Engineer: The target is a transposase IS200-like domain-containing protein from Rhodobacter sp. LPB0142, possibly just one domain of it.

Its sequence is: MVALSRIPLPGQTRFFTLRLARGETDLLIREIETLRLAWRATVAAHATRCEAMVVLPDHLHAVLTLPPGPREALTRWRCFRDAFARTVRPDAPQTVWEPEILAQDLRDEAEVNRHLALCWQDPVRHGLVRTPEDWPYSSLHRDLRNAARRRAVA

The starting design, a 94-residue minibinder, is: RRRSSRYDRRFRRFLRRFFRLFIRRLRSRDARRYFRRFFRNFFSGDSSAGDLIRSLVRTLRRWRRRARRNGDDDDLDEFDEFLAWTDDDDYDRR

Where does it sit?

Analyst: Mainly against the target helix running through E33, L37 and A41, and beside the one carrying A83 and T87. Binder helices 1 and 3 cover this surface, while W85, in the loop after helix 4, reaches target L35, R36, W39, M53 and V55. All structures and outcomes here are computed predictions, not measurements.

Engineer: The first trial makes R10→Q in binder helix 1 and Y91→F in helix 5. What happens?

Analyst: The modelled interaction gets weaker. R10 hydrogen-bonds to target H46, whereas Y91 has no stable partner. Losing that bond may matter, but the variant cannot be placed reliably, and either substitution could be responsible.

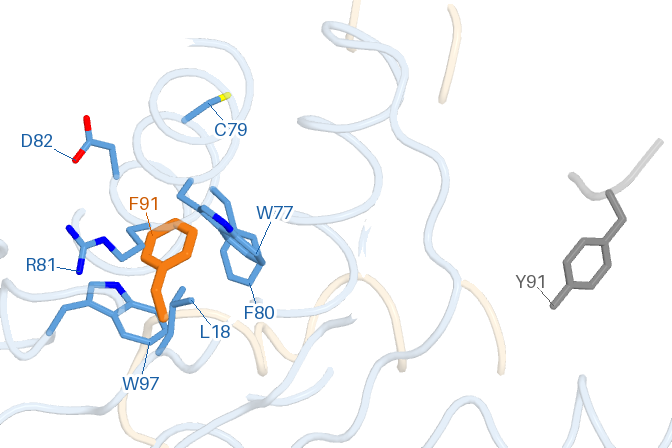
Y91→F on the earlier pose near target W77, F80 and W97, with the old side chain gray, the new one orange and target residues blue. In every panel, a dashed line is a polar contact in that particular model; the text counts only contacts that most of the models share.

Engineer: What about D88→S, in the loop?

Analyst: It performs about the same in silico. D88 only grazes target R142. In a shifted pose, serine lies against V43 and A47 and hydrogen-bonds to the T48 backbone. These contacts bring no net gain, so the starting design remains the running best.

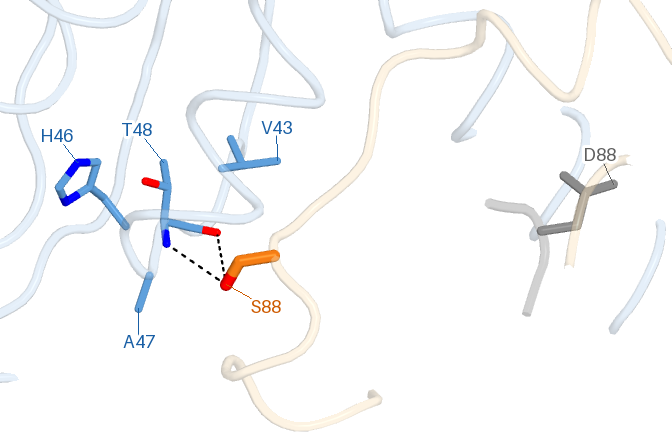
D88→S with target V43, A47 and T48.

Engineer: And R17→M in helix 1 with W85→Y?

Analyst: That underperforms badly in silico, with no dependable placement. R17 has no regular partner, so suspicion falls on replacing tryptophan's broad ring with a smaller, hydroxyl-bearing one among greasy target residues. The trial doesn't separate the two, though.

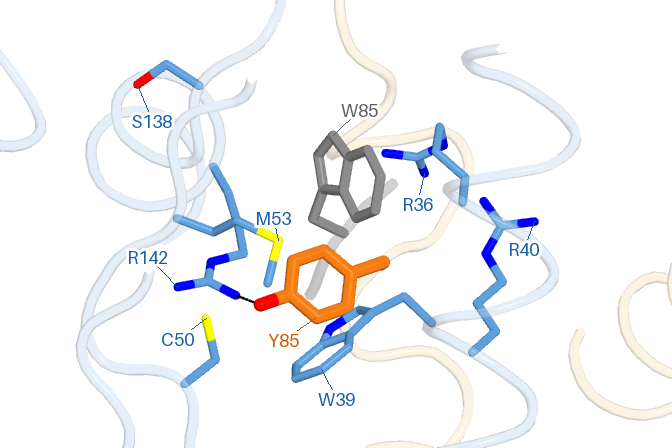
W85→Y with target R36, W39 and M53.

Engineer: How does F82→Y in helix 4 fare with T86→G in the loop?

Analyst: The modelled interaction gets stronger, making this the running best. Both positions actually loosen their contacts: F82 rests on target L37 and T86 on R142, while tyrosine just brushes R40, and glycine W39, C50 and R142. But the pose shifts, bringing binder R17 to the A44 backbone, I53 to A83 and Y91 to R49. Glycine's flexibility might allow that, though neither substitution is tested alone.

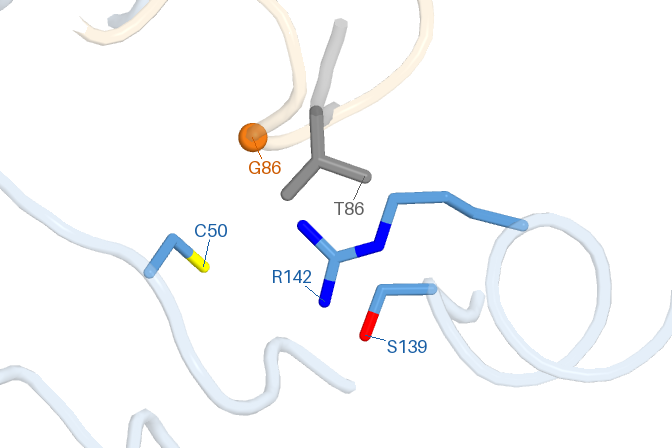
T86→G with target C50, S139 and R142.

Engineer: Next is V57→S in helix 3 with D90→L in helix 5.

Analyst: This pair underperforms in silico, and its position on the target is uncertain. V57 sits against target E33 and T34, whereas D90 hardly reaches A47. Small, polar serine may cover that patch poorly, but the leucine could contribute too.

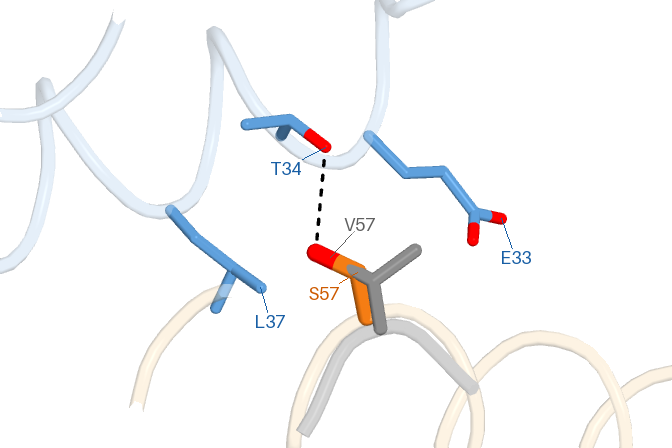
V57→S with target E33, T34 and L37.

Engineer: What does Y7→E do in helix 1?

Analyst: The modelled interaction is essentially unchanged. Y7 leans on target D82 and R86 and hydrogen-bonds to the A83 backbone, while glutamate finds no lasting partner. Elsewhere, binder R17 loses its bond and Y91 meets target L66. The tyrosine appears dispensable, but the running best stays as it is.

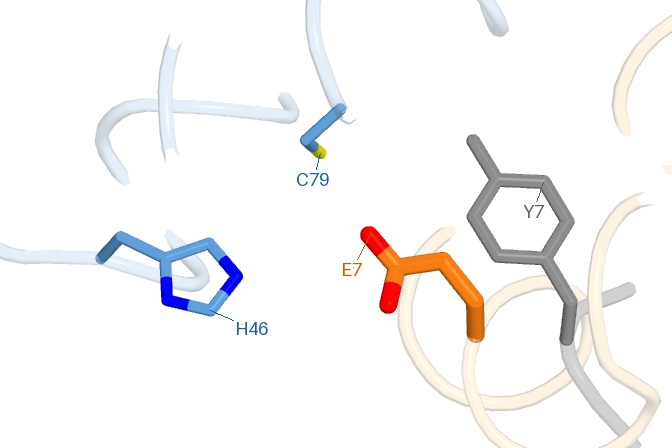
Y7→E with target H46 and C79.

Engineer: Suppose Y7→E comes with A84→D in the loop?

Analyst: Together they outperform the running best in silico, and both carry forward. A84 only skims target R40 and R145. D84 forms a salt bridge with R145, lies against R142 and makes a backbone hydrogen bond to R40, as the pose shifts. E7 ends up near the like-charged target D82. Since Y7→E alone is neutral, the gain probably comes from placing an acid among arginines.

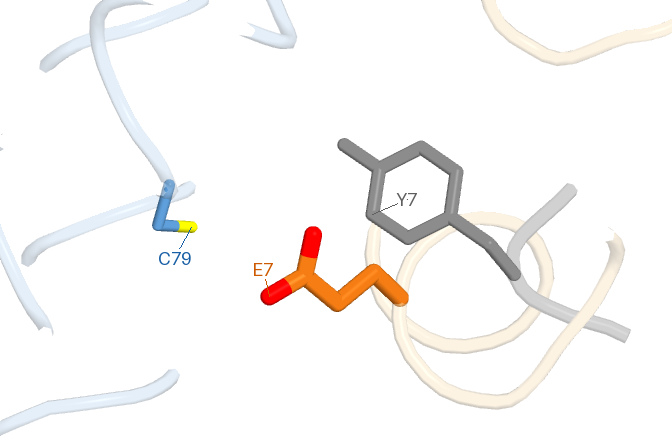
Y7→E with target C79.

Engineer: Then R64→Y in helix 3 with Y91→H?

Analyst: The modelled interaction gets much weaker, with no trustworthy pose. Tyrosine cannot replace R64's salt bridge to target E33, and histidine offers less surface than Y91, which lies against L9, T48 and R49. Either loss could account for it.

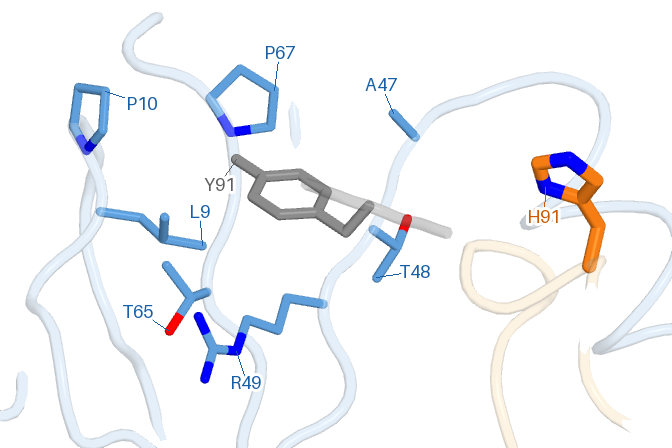
Y91→H on the earlier pose with target L9, T48 and R49.

Engineer: How about R3→L and E7→K, both in helix 1?

Analyst: They underperform in silico. Leucine removes a positive charge near target R86, and lysine turns a repulsion with D82 into a salt bridge, so the local chemistry doesn't explain the result. Elsewhere, binder F14 trades R40 and A41 for A45, R61 loses a bond to the R30 backbone, and D88 gains salt bridges.

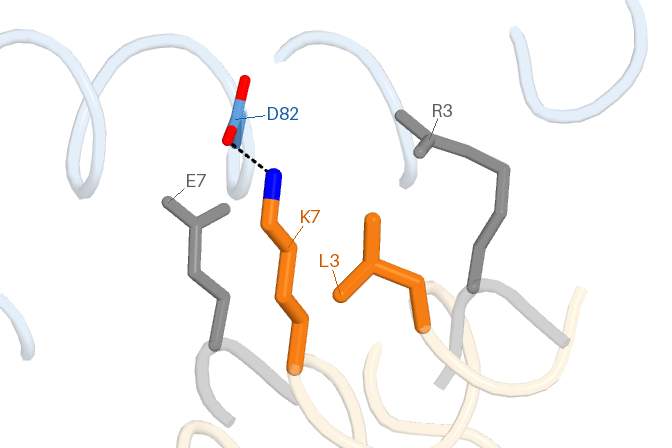
E7→K and R3→L, with target D82.

Engineer: And F19→M, also in helix 1?

Analyst: The modelled interaction strengthens, so methionine joins the running best. F19 has only a glancing contact with target L37, and M19 has no consistent one. Binder E7 also moves away from D82, but the contacts offer no clear explanation.

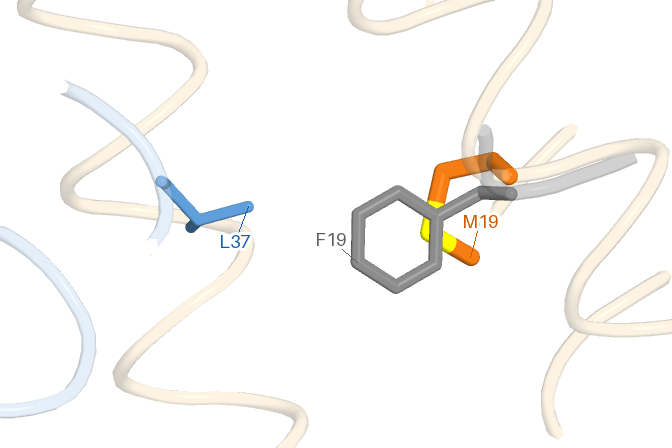
F19→M with target L37.

Engineer: What comes of E81→Q in helix 4 with W85→F?

Analyst: A weaker modelled interaction. Glutamine stays against target R145 but gives up the salt bridge to R149. Phenylalanine keeps the pocket formed by I32, L35, R36, W39, M53 and V55, while losing contact with S139 and a backbone hydrogen bond to W39. The pose shifts and binder L56 leaves L37, so there are several possible causes.

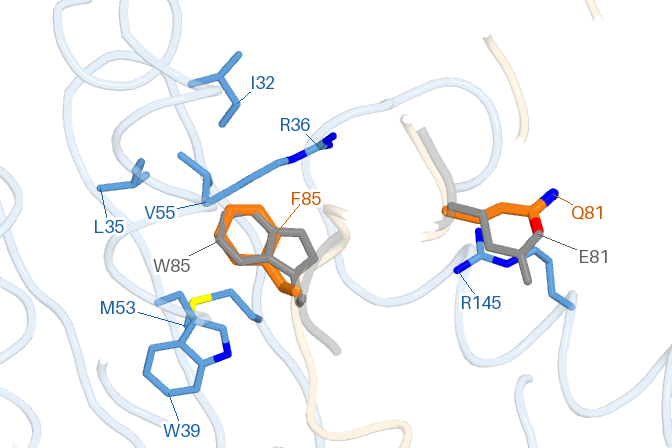
W85→F and E81→Q with target L35, W39, M53 and R145.

Engineer: What about W85→P with D87→Q, both in the loop?

Analyst: In silico they underperform by a wide margin, and no convincing complex emerges. D87 is merely at the fringe of target R142 and N146, while W85 fills the pocket. Proline is much smaller and constrains the backbone, making it the likelier cause.

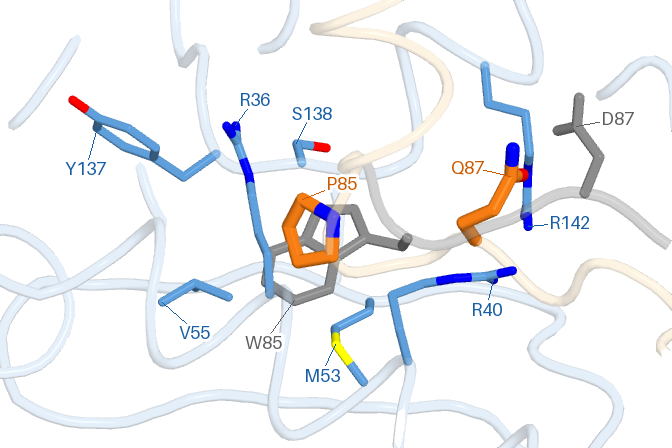
W85→P and D87→Q with target R36, M53, V55 and R142.

Engineer: And R10→M with W85→M?

Analyst: The modelled interaction weakens sharply. M10 keeps little of R10's contact with target A45, and in the shifted pose M85 has no persistent contact at all. Being hydrophobic may not suffice for this pocket, although the substitutions aren't separated.

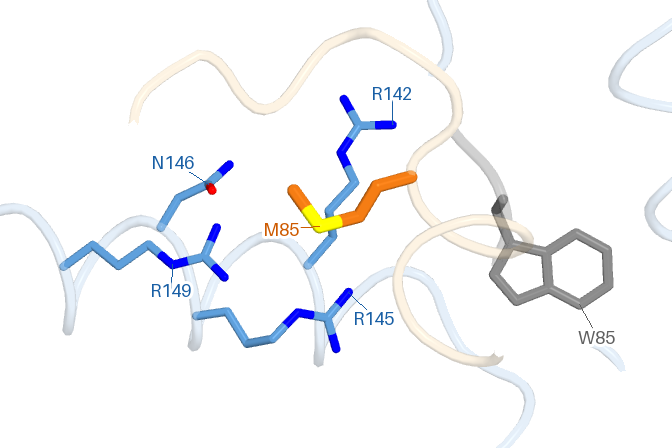
W85→M with target R142, R145 and R149.

Engineer: How do L83→W in helix 4 and D87→W do?

Analyst: They underperform the running best in silico. L83 nestles against target E33, R36 and L37, but tryptophan retains only L37, perhaps because it is too bulky. W87 finds no partner, and an acid near R142 is gone. Binder D8 gains a salt bridge to R86, evidently without making up the difference.

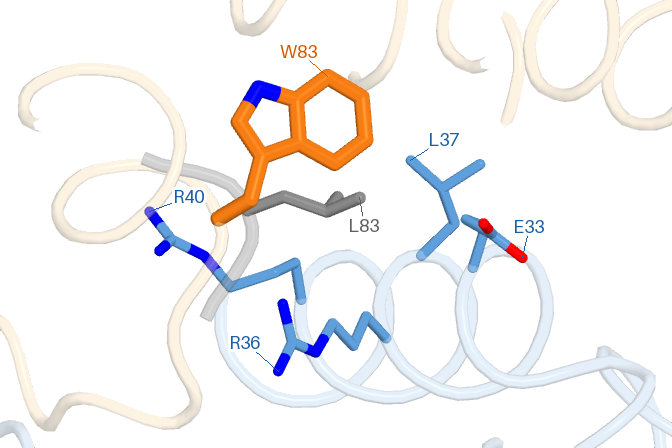
L83→W with target E33, R36 and L37.

Engineer: Now V57→N with W85→T?

Analyst: The modelled interaction is far weaker, and the binder has no reliable placement. Asparagine replaces the valine lying against target E33, and threonine is probably too short to fill tryptophan's pocket. Both swap nonpolar surface for polar groups, so either may hurt.

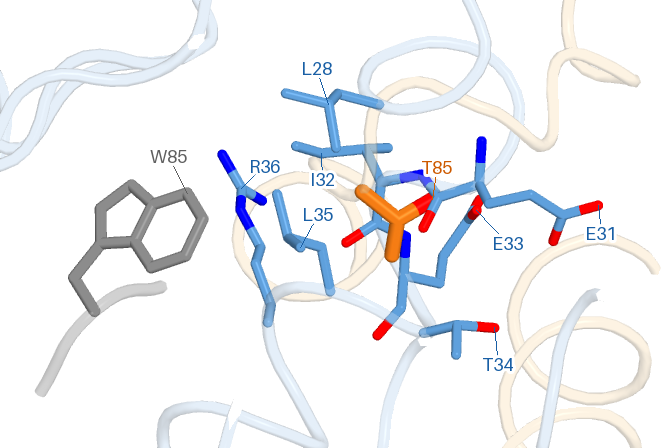
W85→T on the earlier pose with target I32, L35 and R36.

Engineer: And W85→F with D87→E?

Analyst: This pair outperforms in silico and becomes the running best. F85 occupies the pocket and this time keeps the backbone hydrogen bond to target W39. E87 exchanges aspartate's marginal contacts for a backbone hydrogen bond to R40. The pose shifts, with binder F11 reaching A38 and F14 reaching A45 and H46. Phenylalanine underperforms alongside E81→Q, so its effect may depend on its partner, and neither substitution earns sole credit.

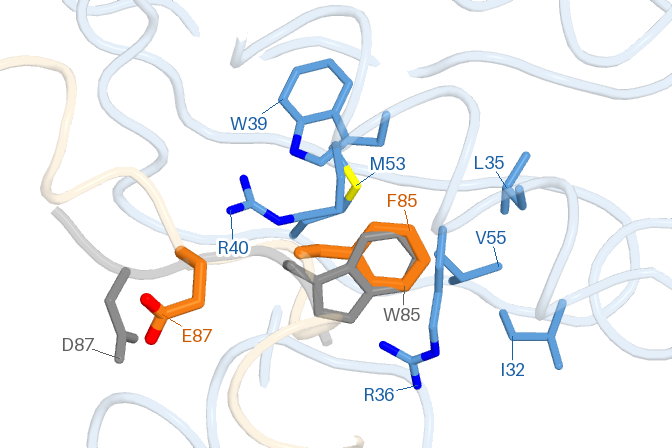
W85→F and D87→E with target L35, W39, R40 and M53.

Engineer: Which design is best overall?

Analyst: That last one, whose modelled interaction is far stronger than the starting design's, with a confidently predicted interface. It carries Y7→E, F19→M, F82→Y, A84→D, W85→F, T86→G and D87→E.

Its sequence is: RRRSSREDRRFRRFLRRFMRLFIRRLRSRDARRYFRRFFRNFFSGDSSAGDLIRSLVRTLRRWRRRARRNGDDDDLDEFDEYLDFGEDDDYDRR

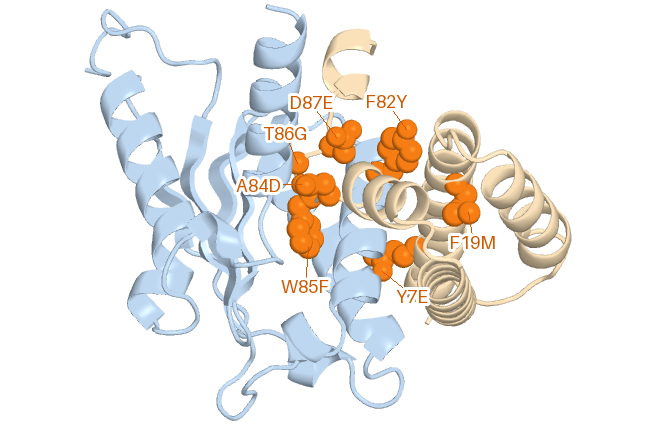
The final complex, with the target pale blue, the binder pale orange and side chains that differ from the start as orange spheres.

Engineer: So what does this target want from a binder?

Analyst: The predictions favor nonpolar cover over its helices: binder F11, F14, L15 and F18 around target A41, I53, L56 and L60 on L37, and V57 against E33. At binder 85 they favor tryptophan or phenylalanine in the pocket by W39, M53 and V55, with the neighboring backbone hydrogen-bonding to R36, R40 and R142.

They also favor acids at binder 81 and 84 facing target R149 and R145, arginine such as R61 facing E33, and Y91 against T48 and R49.

Variants fare worse with tyrosine, methionine, proline or threonine at binder 85, polar residues at 57, tryptophan at 83, or substitutions at 10, 64, 81 or 91. All of those come in pairs, so each is a tentative warning. Extra contacts alone are no guarantee either: serine at 88 and lysine at 7 both add them without a predicted gain.